The starting design is a 71-residue helical minibinder that lays its first two helices against a bacterial MafI family immunity protein. All structures and effects on binding described here come from computed models of the complex, with nothing measured.

Target sequence: MNITRDVLADRLKFYLNGQLSLESLVSWAEDAMMEGEFEDRDLPLIRDIVAKLGVADVAAFGLTWEDARSMLEALGYRPKLSFELMER

Starting binder sequence: SIAAEMFKFFLQVLFDEAVEAGESAETIKEALQIYHDRLARKWKKEGAKKSELQELKDFLEELKDKADAMS

Computed backbone of the complex, before any changes:
Amino acid sequence: MNITRDVLADRLKFYLNGQLSLESLVSWAEDAMMEGEFEDRDLPLIRDIVAKLGVADVAAFGLTWEDARSMLEALGYRPKLSFELMER
Amino acid sequence: SIAAEMFKFFLQVLFDEAVEAGESAETIKEALQIYHDRLARKWKKEGAKKSELQELKDFLEELKDKADAMS
Repeated sequence: MNITRDVLADRLKFYLNGQLSLESLVSWAEDAMMEGEFEDRDLPLIRDIVAKLGVADVAAFGLTWEDARSMLEALGYRPKLSFELMER
Repeated sequence: SIAAEMFKFFLQVLFDEAVEAGESAETIKEALQIYHDRLARKWKKEGAKKSELQELKDFLEELKDKADAMS
């Protein structure tokens, strides 16, 4: 399994959009740790984020929106948040 | 080994997060034990050597000692 900045960012995007559960994200991070080949260019960054994701369900904090936003920014993505009135 | 260092890094991250949260030493040690057991079980299935598993266990005990020393 080849772990790049973009692969990692996609996992975080799916989580923030409600398309990936915390449990699934944590499981993916553990699998990446066991079987992943991390992109050499960004190894320290990717490894640090994968590690934090791998413990997100055990550390009693979960993974906050701020945590996920900070991770995406470190990966080179700027999350945008908008709110729409659903009554319409 | 490189794999052992990565798993030790994961335990270190859990320890640091729990300390930052202000968790008690007992809670930190329990979380470390549970997470170690989960990692070790998966790693053993992937073919980890006894020495590698022992290295991870030794680091777990070191972190537990650190948690006790801080409380």

Helix 1 of the binder supplies most of the nonpolar contact. Its M6, F7 and F10 gather around target M33 and M34, its F9 and V13 lie along the target helix from R47 to K52, and its L14 reaches target V58 in a loop. Helix 2 is more polar. Binder Y35 hydrogen-bonds to the backbone of target G54, binder R38 and K42 form salt bridges among target E30, D31 and D57, and binder E46 sits near target E35.

Round 1 makes two replacements, E to L at position 23 and R to I at position 38. Binder E23, in a loop, grazes target A60, while R38 pairs with target E30 and D57. The combination is predicted to be deleterious and is dropped. The variant cannot be placed reliably on the target, so its contacts are unknown. Removing a positive charge from an acidic patch is a plausible cause, although neither replacement is tested alone.

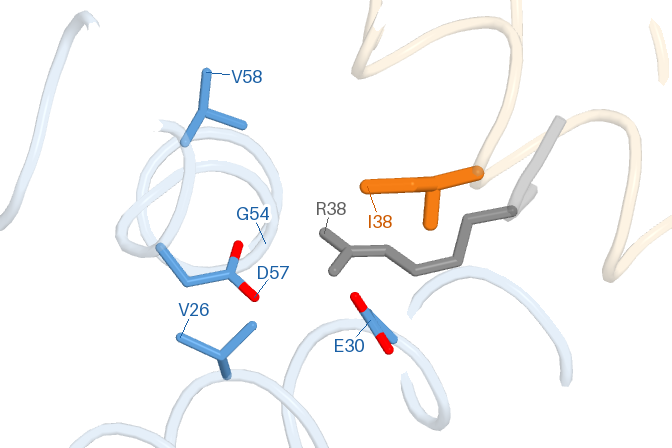
R to I at position 38 near target E30 and D57, with the old side chain in gray, the new one in orange and target residues in blue. Throughout, dashed lines are the polar contacts of just the one model drawn; some don't hold up in repeat predictions, and the text doesn't count them.

Round 2 tries E to M at position 17, where the helix 1 glutamate only brushes target K52 and F61. Predicted affinity is essentially unchanged, and the starting design stays. The methionine rests against target K52, V55 and F61, and binder A18 also meets F61, so extra contact at this edge appears to be worth little.

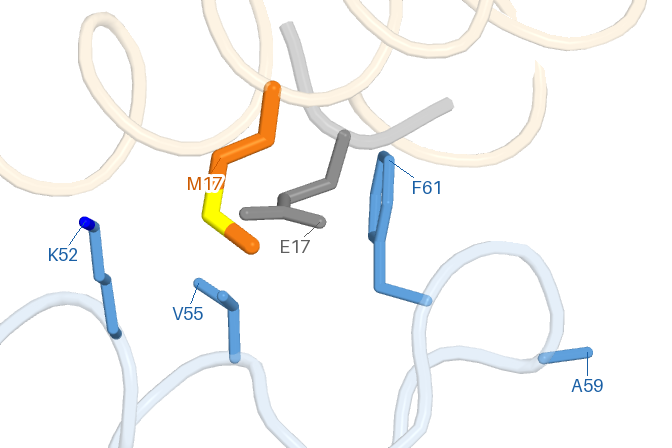
E to M at position 17, with target K52, V55 and F61.

In round 3 the replacement is W to F at position 43, a helix 2 residue in slight contact with target M34. It is predicted to be neutral and is not kept. The model gives no dependable arrangement for this complex, leaving no contacts to interpret.

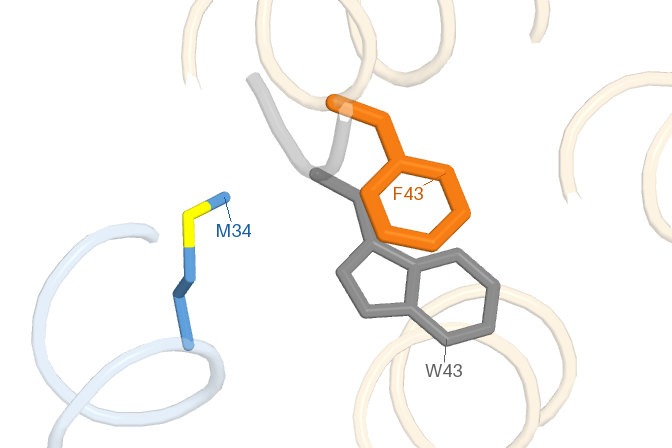
W to F at position 43, beside target M34.

Round 4 changes A to I at position 31, where helix 2 just reaches target V58. Predicted affinity holds level, so the alanine remains. Although larger, the isoleucine makes the same marginal contact, which suggests that this position lies at the rim of the interface.

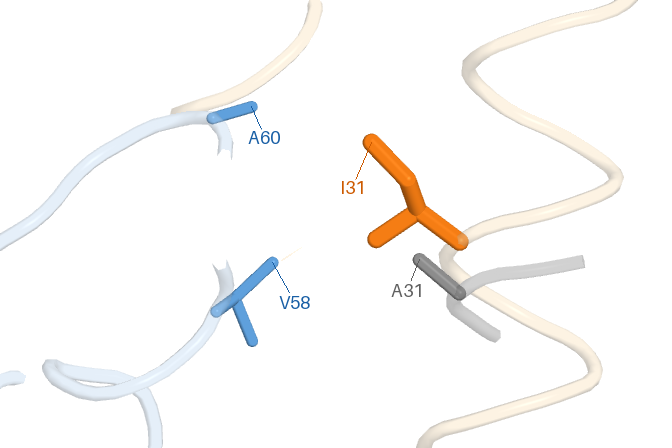
A to I at position 31, with target V58 and A60.

Round 5 takes the same alanine beside target V58 and changes A to G at position 31. This too is predicted to be neutral and is set aside. Glycine still skims V58. Elsewhere, binder E17 gains a salt bridge to target K52 and binder A18 meets target F61, while binder M6 loses target M33 and F38 and binder F9 loses target D48. These shifts may offset one another.

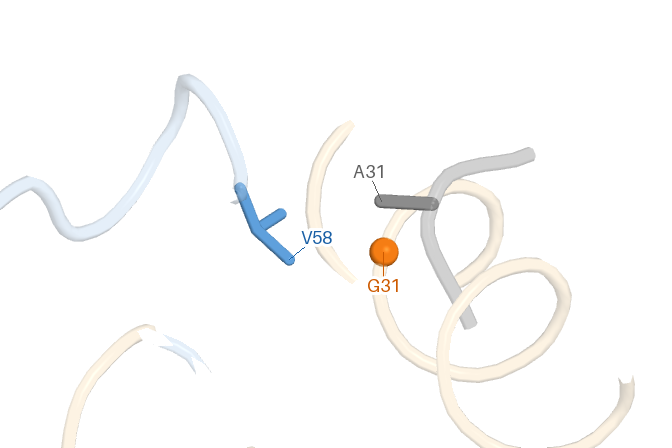
A to G at position 31, next to target V58.

Round 6 combines F to L at position 7 with F to M at position 10, both on helix 1. F7 lies against target M34, and F10 against target M33, V50 and A51. Predicted affinity increases greatly, and this becomes the best design so far.

Binder L7 keeps the contact with target M34, while M10 retains target M33 and A51 and trades V50 for G54. Other binder residues also engage: A3 with target M34, L39 with target E30, and K42 through a hydrogen bond to the backbone of target S27. Exchanging rigid rings for more adaptable side chains may let both helices settle better, but the credit cannot be divided between the replacements.

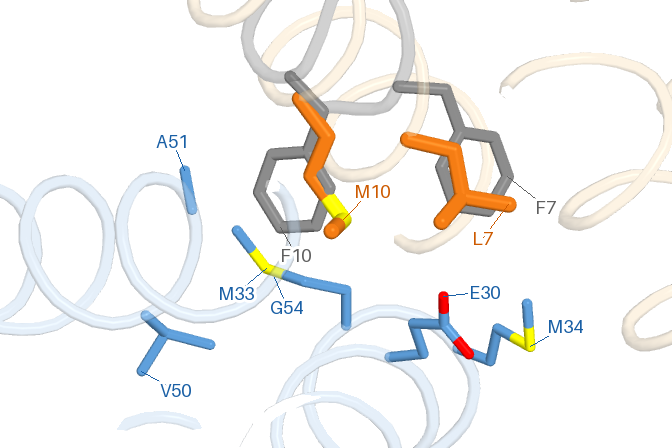
F to L at position 7 and F to M at position 10, with target M33, M34, V50, A51 and G54.

Round 7 builds on that design with E to I at position 17, whose glutamate now lies at the fringe of target K52 and V55. The replacement is predicted to be neutral and is not carried forward. Isoleucine makes only glancing contact with V55, probably burying too little surface to matter.

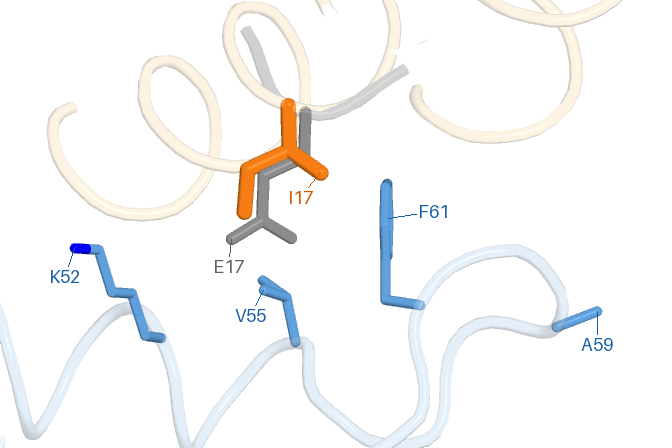
E to I at position 17, with target K52, V55 and F61.

Round 8 pairs W to V at position 43 with E to H at position 46. In the best design so far, W43 rests on target M34, and E46 sits close to the like charges of target D31 and E35. Predicted affinity decreases sharply, and both replacements are discarded.

Binder H46 contacts target M34 and hydrogen-bonds to target E35, but V43 scarcely reaches M34. Binder M10 and Y35 pick up target E30, while the contacts that A3, L39 and K42 gained in round 6 disappear. Since histidine should ease the charge repulsion, lost bulk at position 43 is the likelier cause, though this round does not isolate it.

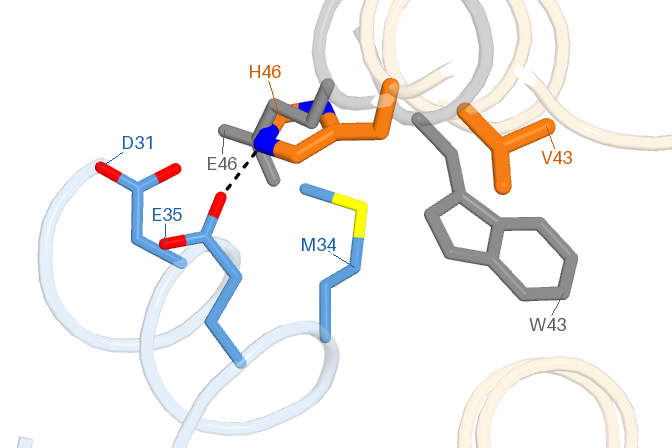
W to V at position 43 and E to H at position 46, with target D31, M34 and E35.

Round 9 changes E to L at position 17 and E to K at position 46. The first glutamate lightly contacts target K52 and V55, and the second faces target D31 and E35. The pair is predicted to be beneficial, and both enter the best design so far.

Binder K46 forms salt bridges with target D31 and E35 and lies against M34, and binder L7 adds contact with target M33. L17 only grazes target V55. Turning repulsion into attraction at position 46 probably explains the gain, especially as other nonpolar residues at position 17 are predicted to be neutral, but the lysine is not tested alone.

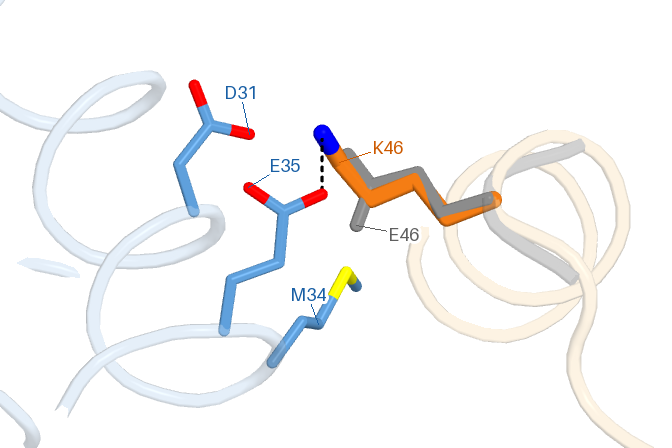
E to K at position 46, with target D31, M34 and E35.

Round 10 tries Y to K at position 35. The tyrosine lies against target G54 and V55 and hydrogen-bonds to the G54 backbone. Predicted affinity increases, making this variant the best design so far.

The lysine preserves that hydrogen bond, runs alongside target V55 and V58, and adds salt bridges to target E30 and D57. Binder R38 gives up D57 and leans on E30, while binder M10 gains target V55 and L7 loses target M33. Lysine seems to suit this site because its hydrocarbon stem can cover the valines while its charged tip reaches the acids.

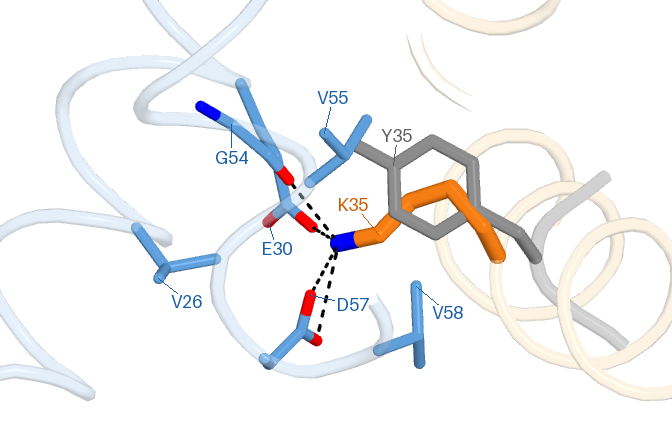
Y to K at position 35, among target E30, G54, V55, D57 and V58.

Round 11 changes A to I at position 3, near the start of helix 1, where alanine contacts target M34. The predicted effect is neutral, and the alanine is retained. Isoleucine touches the same methionine, and binder A21 gains contact with target F61. With several binder residues already around M34, a larger one may have little to add.

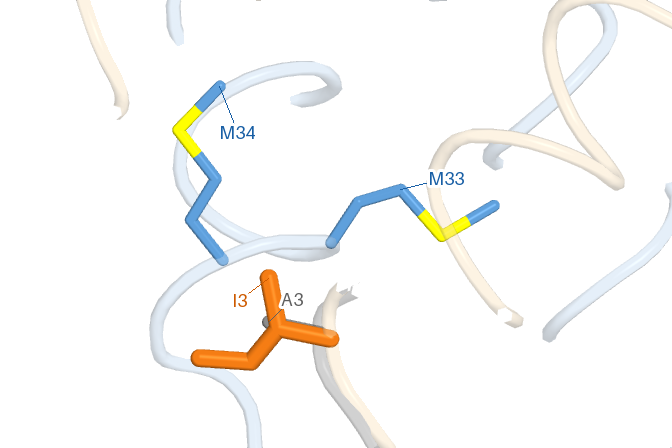
A to I at position 3, with target M33 and M34.

Round 12 returns to W to F at position 43, this time in a design whose tryptophan sits against target M34. Predicted affinity stays about the same, so tryptophan remains. Phenylalanine maintains the contact. Set beside the valine of round 8, this suggests that a single ring is large enough to cover the methionine.

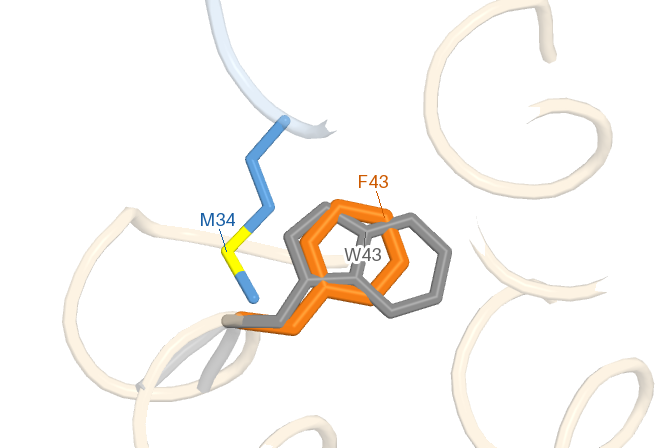
W to F at position 43, shown with target M34.

Round 13 combines A to K at position 31 with W to F at position 43. The alanine is at the margin of target V58, and the tryptophan covers target M34. Together they are predicted to be neutral, and neither replacement is adopted. Binder K31 lies against V58 and hydrogen-bonds to its backbone, while F43 keeps hold of M34. A hydrogen bond at the rim may gain little because water can serve the same role.

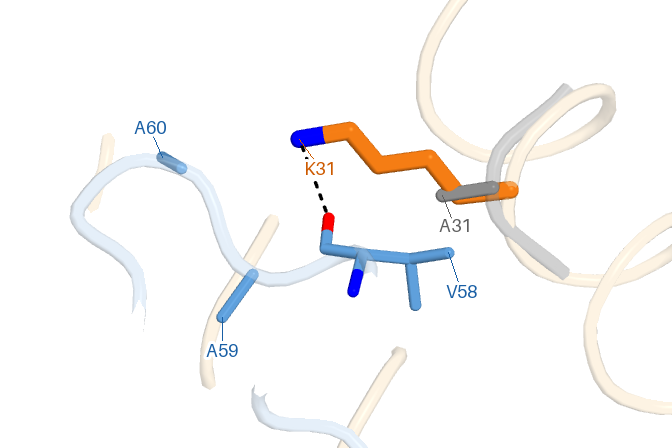
A to K at position 31, with target V58, A59 and A60.

In round 14 the replacement is L to S at position 14, where the leucine contacts target V55 and V58. Little changes in predicted affinity, and the leucine stays. Serine keeps V55 but loses V58, and binder M10 gains contact with target E30. The leucine appears dispensable, perhaps because binder I34 and K35 also cover V58.

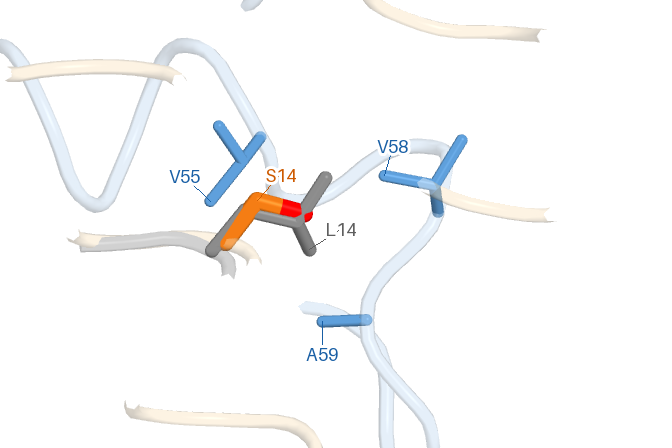
L to S at position 14, with target V55, V58 and A59.

Round 15 changes A to S at position 31 and K to N at position 42. A31 skims target V58, whereas K42 hydrogen-bonds to target S27, forms salt bridges with E30 and D31, and lies against M34. The pair is predicted to be neutral and is not kept. Binder S31 remains marginal, and N42 makes only faint contact with target E30 and M34. The contacts do not explain why losing so much costs so little.

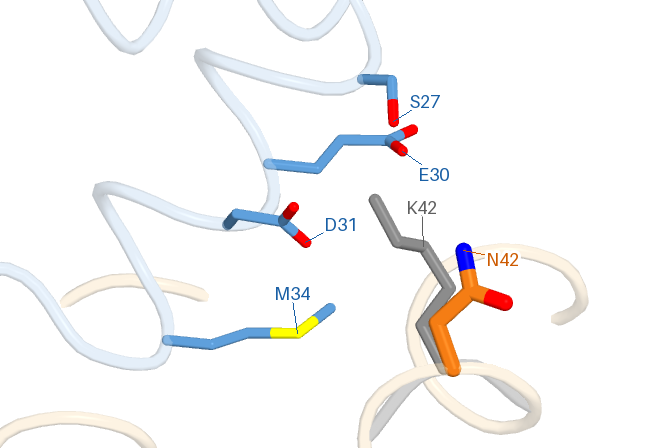
K to N at position 42, with target S27, E30, D31 and M34.

Round 16 tries K to R at position 45 on helix 2 and S to E at position 51 on helix 3. Neither original residue contacts the target consistently. Predicted affinity is about level, leaving the best design so far as it is. The new side chains also make no lasting contact, which probably accounts for the result.

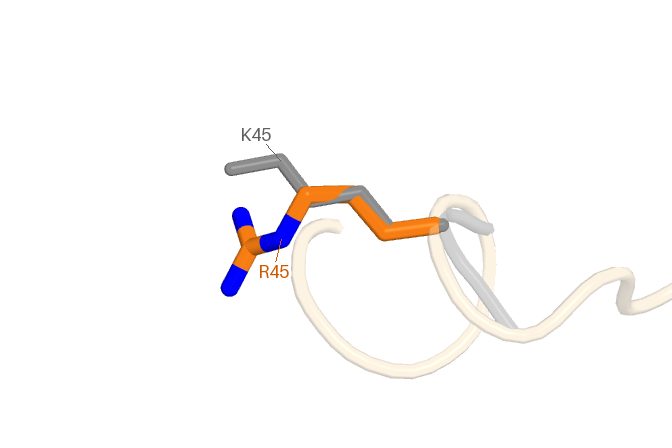
K to R at position 45, with no target residue near enough to be drawn.

Round 17 combines A to W at position 3 with L to W at position 14. A3 contacts target M34, and L14 contacts target V55 and V58. The combination is predicted to be strongly deleterious and is rejected. Both tryptophans keep those partners, with W3 extending to target E35 and G36 and W14 to target F61, and binder L7 regains target M33. The added contacts do not explain the loss. Bulky rings may disturb how helix 1 sits, but either or both could be responsible.

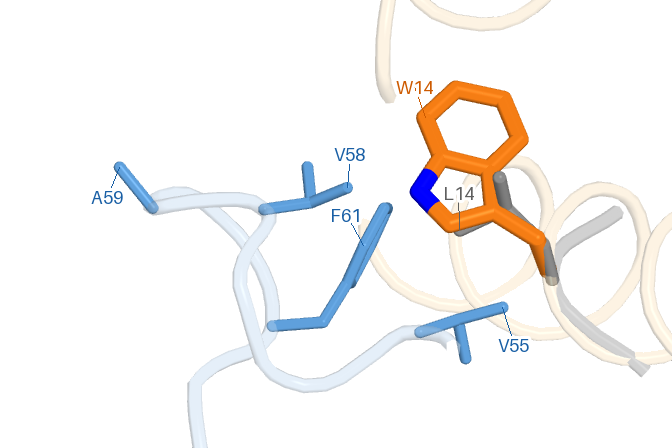
L to W at position 14, with target V55, V58 and F61.

The best design overall is the one from round 10, with a confidently modelled interface and predicted affinity far above that of the start. It carries F to L at position 7, F to M at position 10, E to L at position 17, Y to K at position 35 and E to K at position 46.

Final binder sequence: SIAAEMLKFMLQVLFDLAVEAGESAETIKEALQIKHDRLARKWKKKGAKKSELQELKDFLEELKDKADAMS

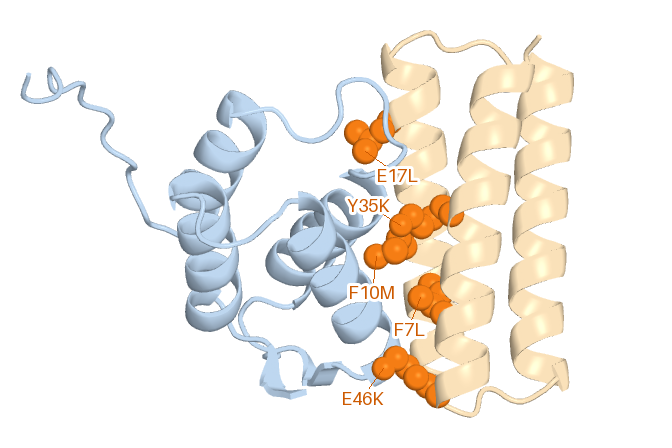
The whole final complex, with the target in pale blue, the binder in pale orange and side chains that differ from the start as orange spheres.

Against this target, the predictions favor a nonpolar helix beside a positively charged one. On binder helix 1, positions 6, 7, 9, 10 and 13 cover the surface around target M33, M34 and A51, with leucine at 7 and methionine at 10 preferred, as a pair, to phenylalanines. On helix 2, the models favor lysine at 35 for target E30 and D57, lysine at 46 for target D31 and E35, and an aromatic residue at 43 over target M34. Arginine at 38 is probably worth keeping. Binder positions 17, 31, 45 and 51 look tolerant, and serine at 14 or asparagine at 42 carries little predicted cost.

The predictions argue against an acidic residue at binder position 46 and, on the evidence of paired replacements, against a nonpolar residue at 38, a small one at 43, or tryptophans at both 3 and 14. Matching charge and side-chain size at the center of the site is expected to do more than adding contact around its edges.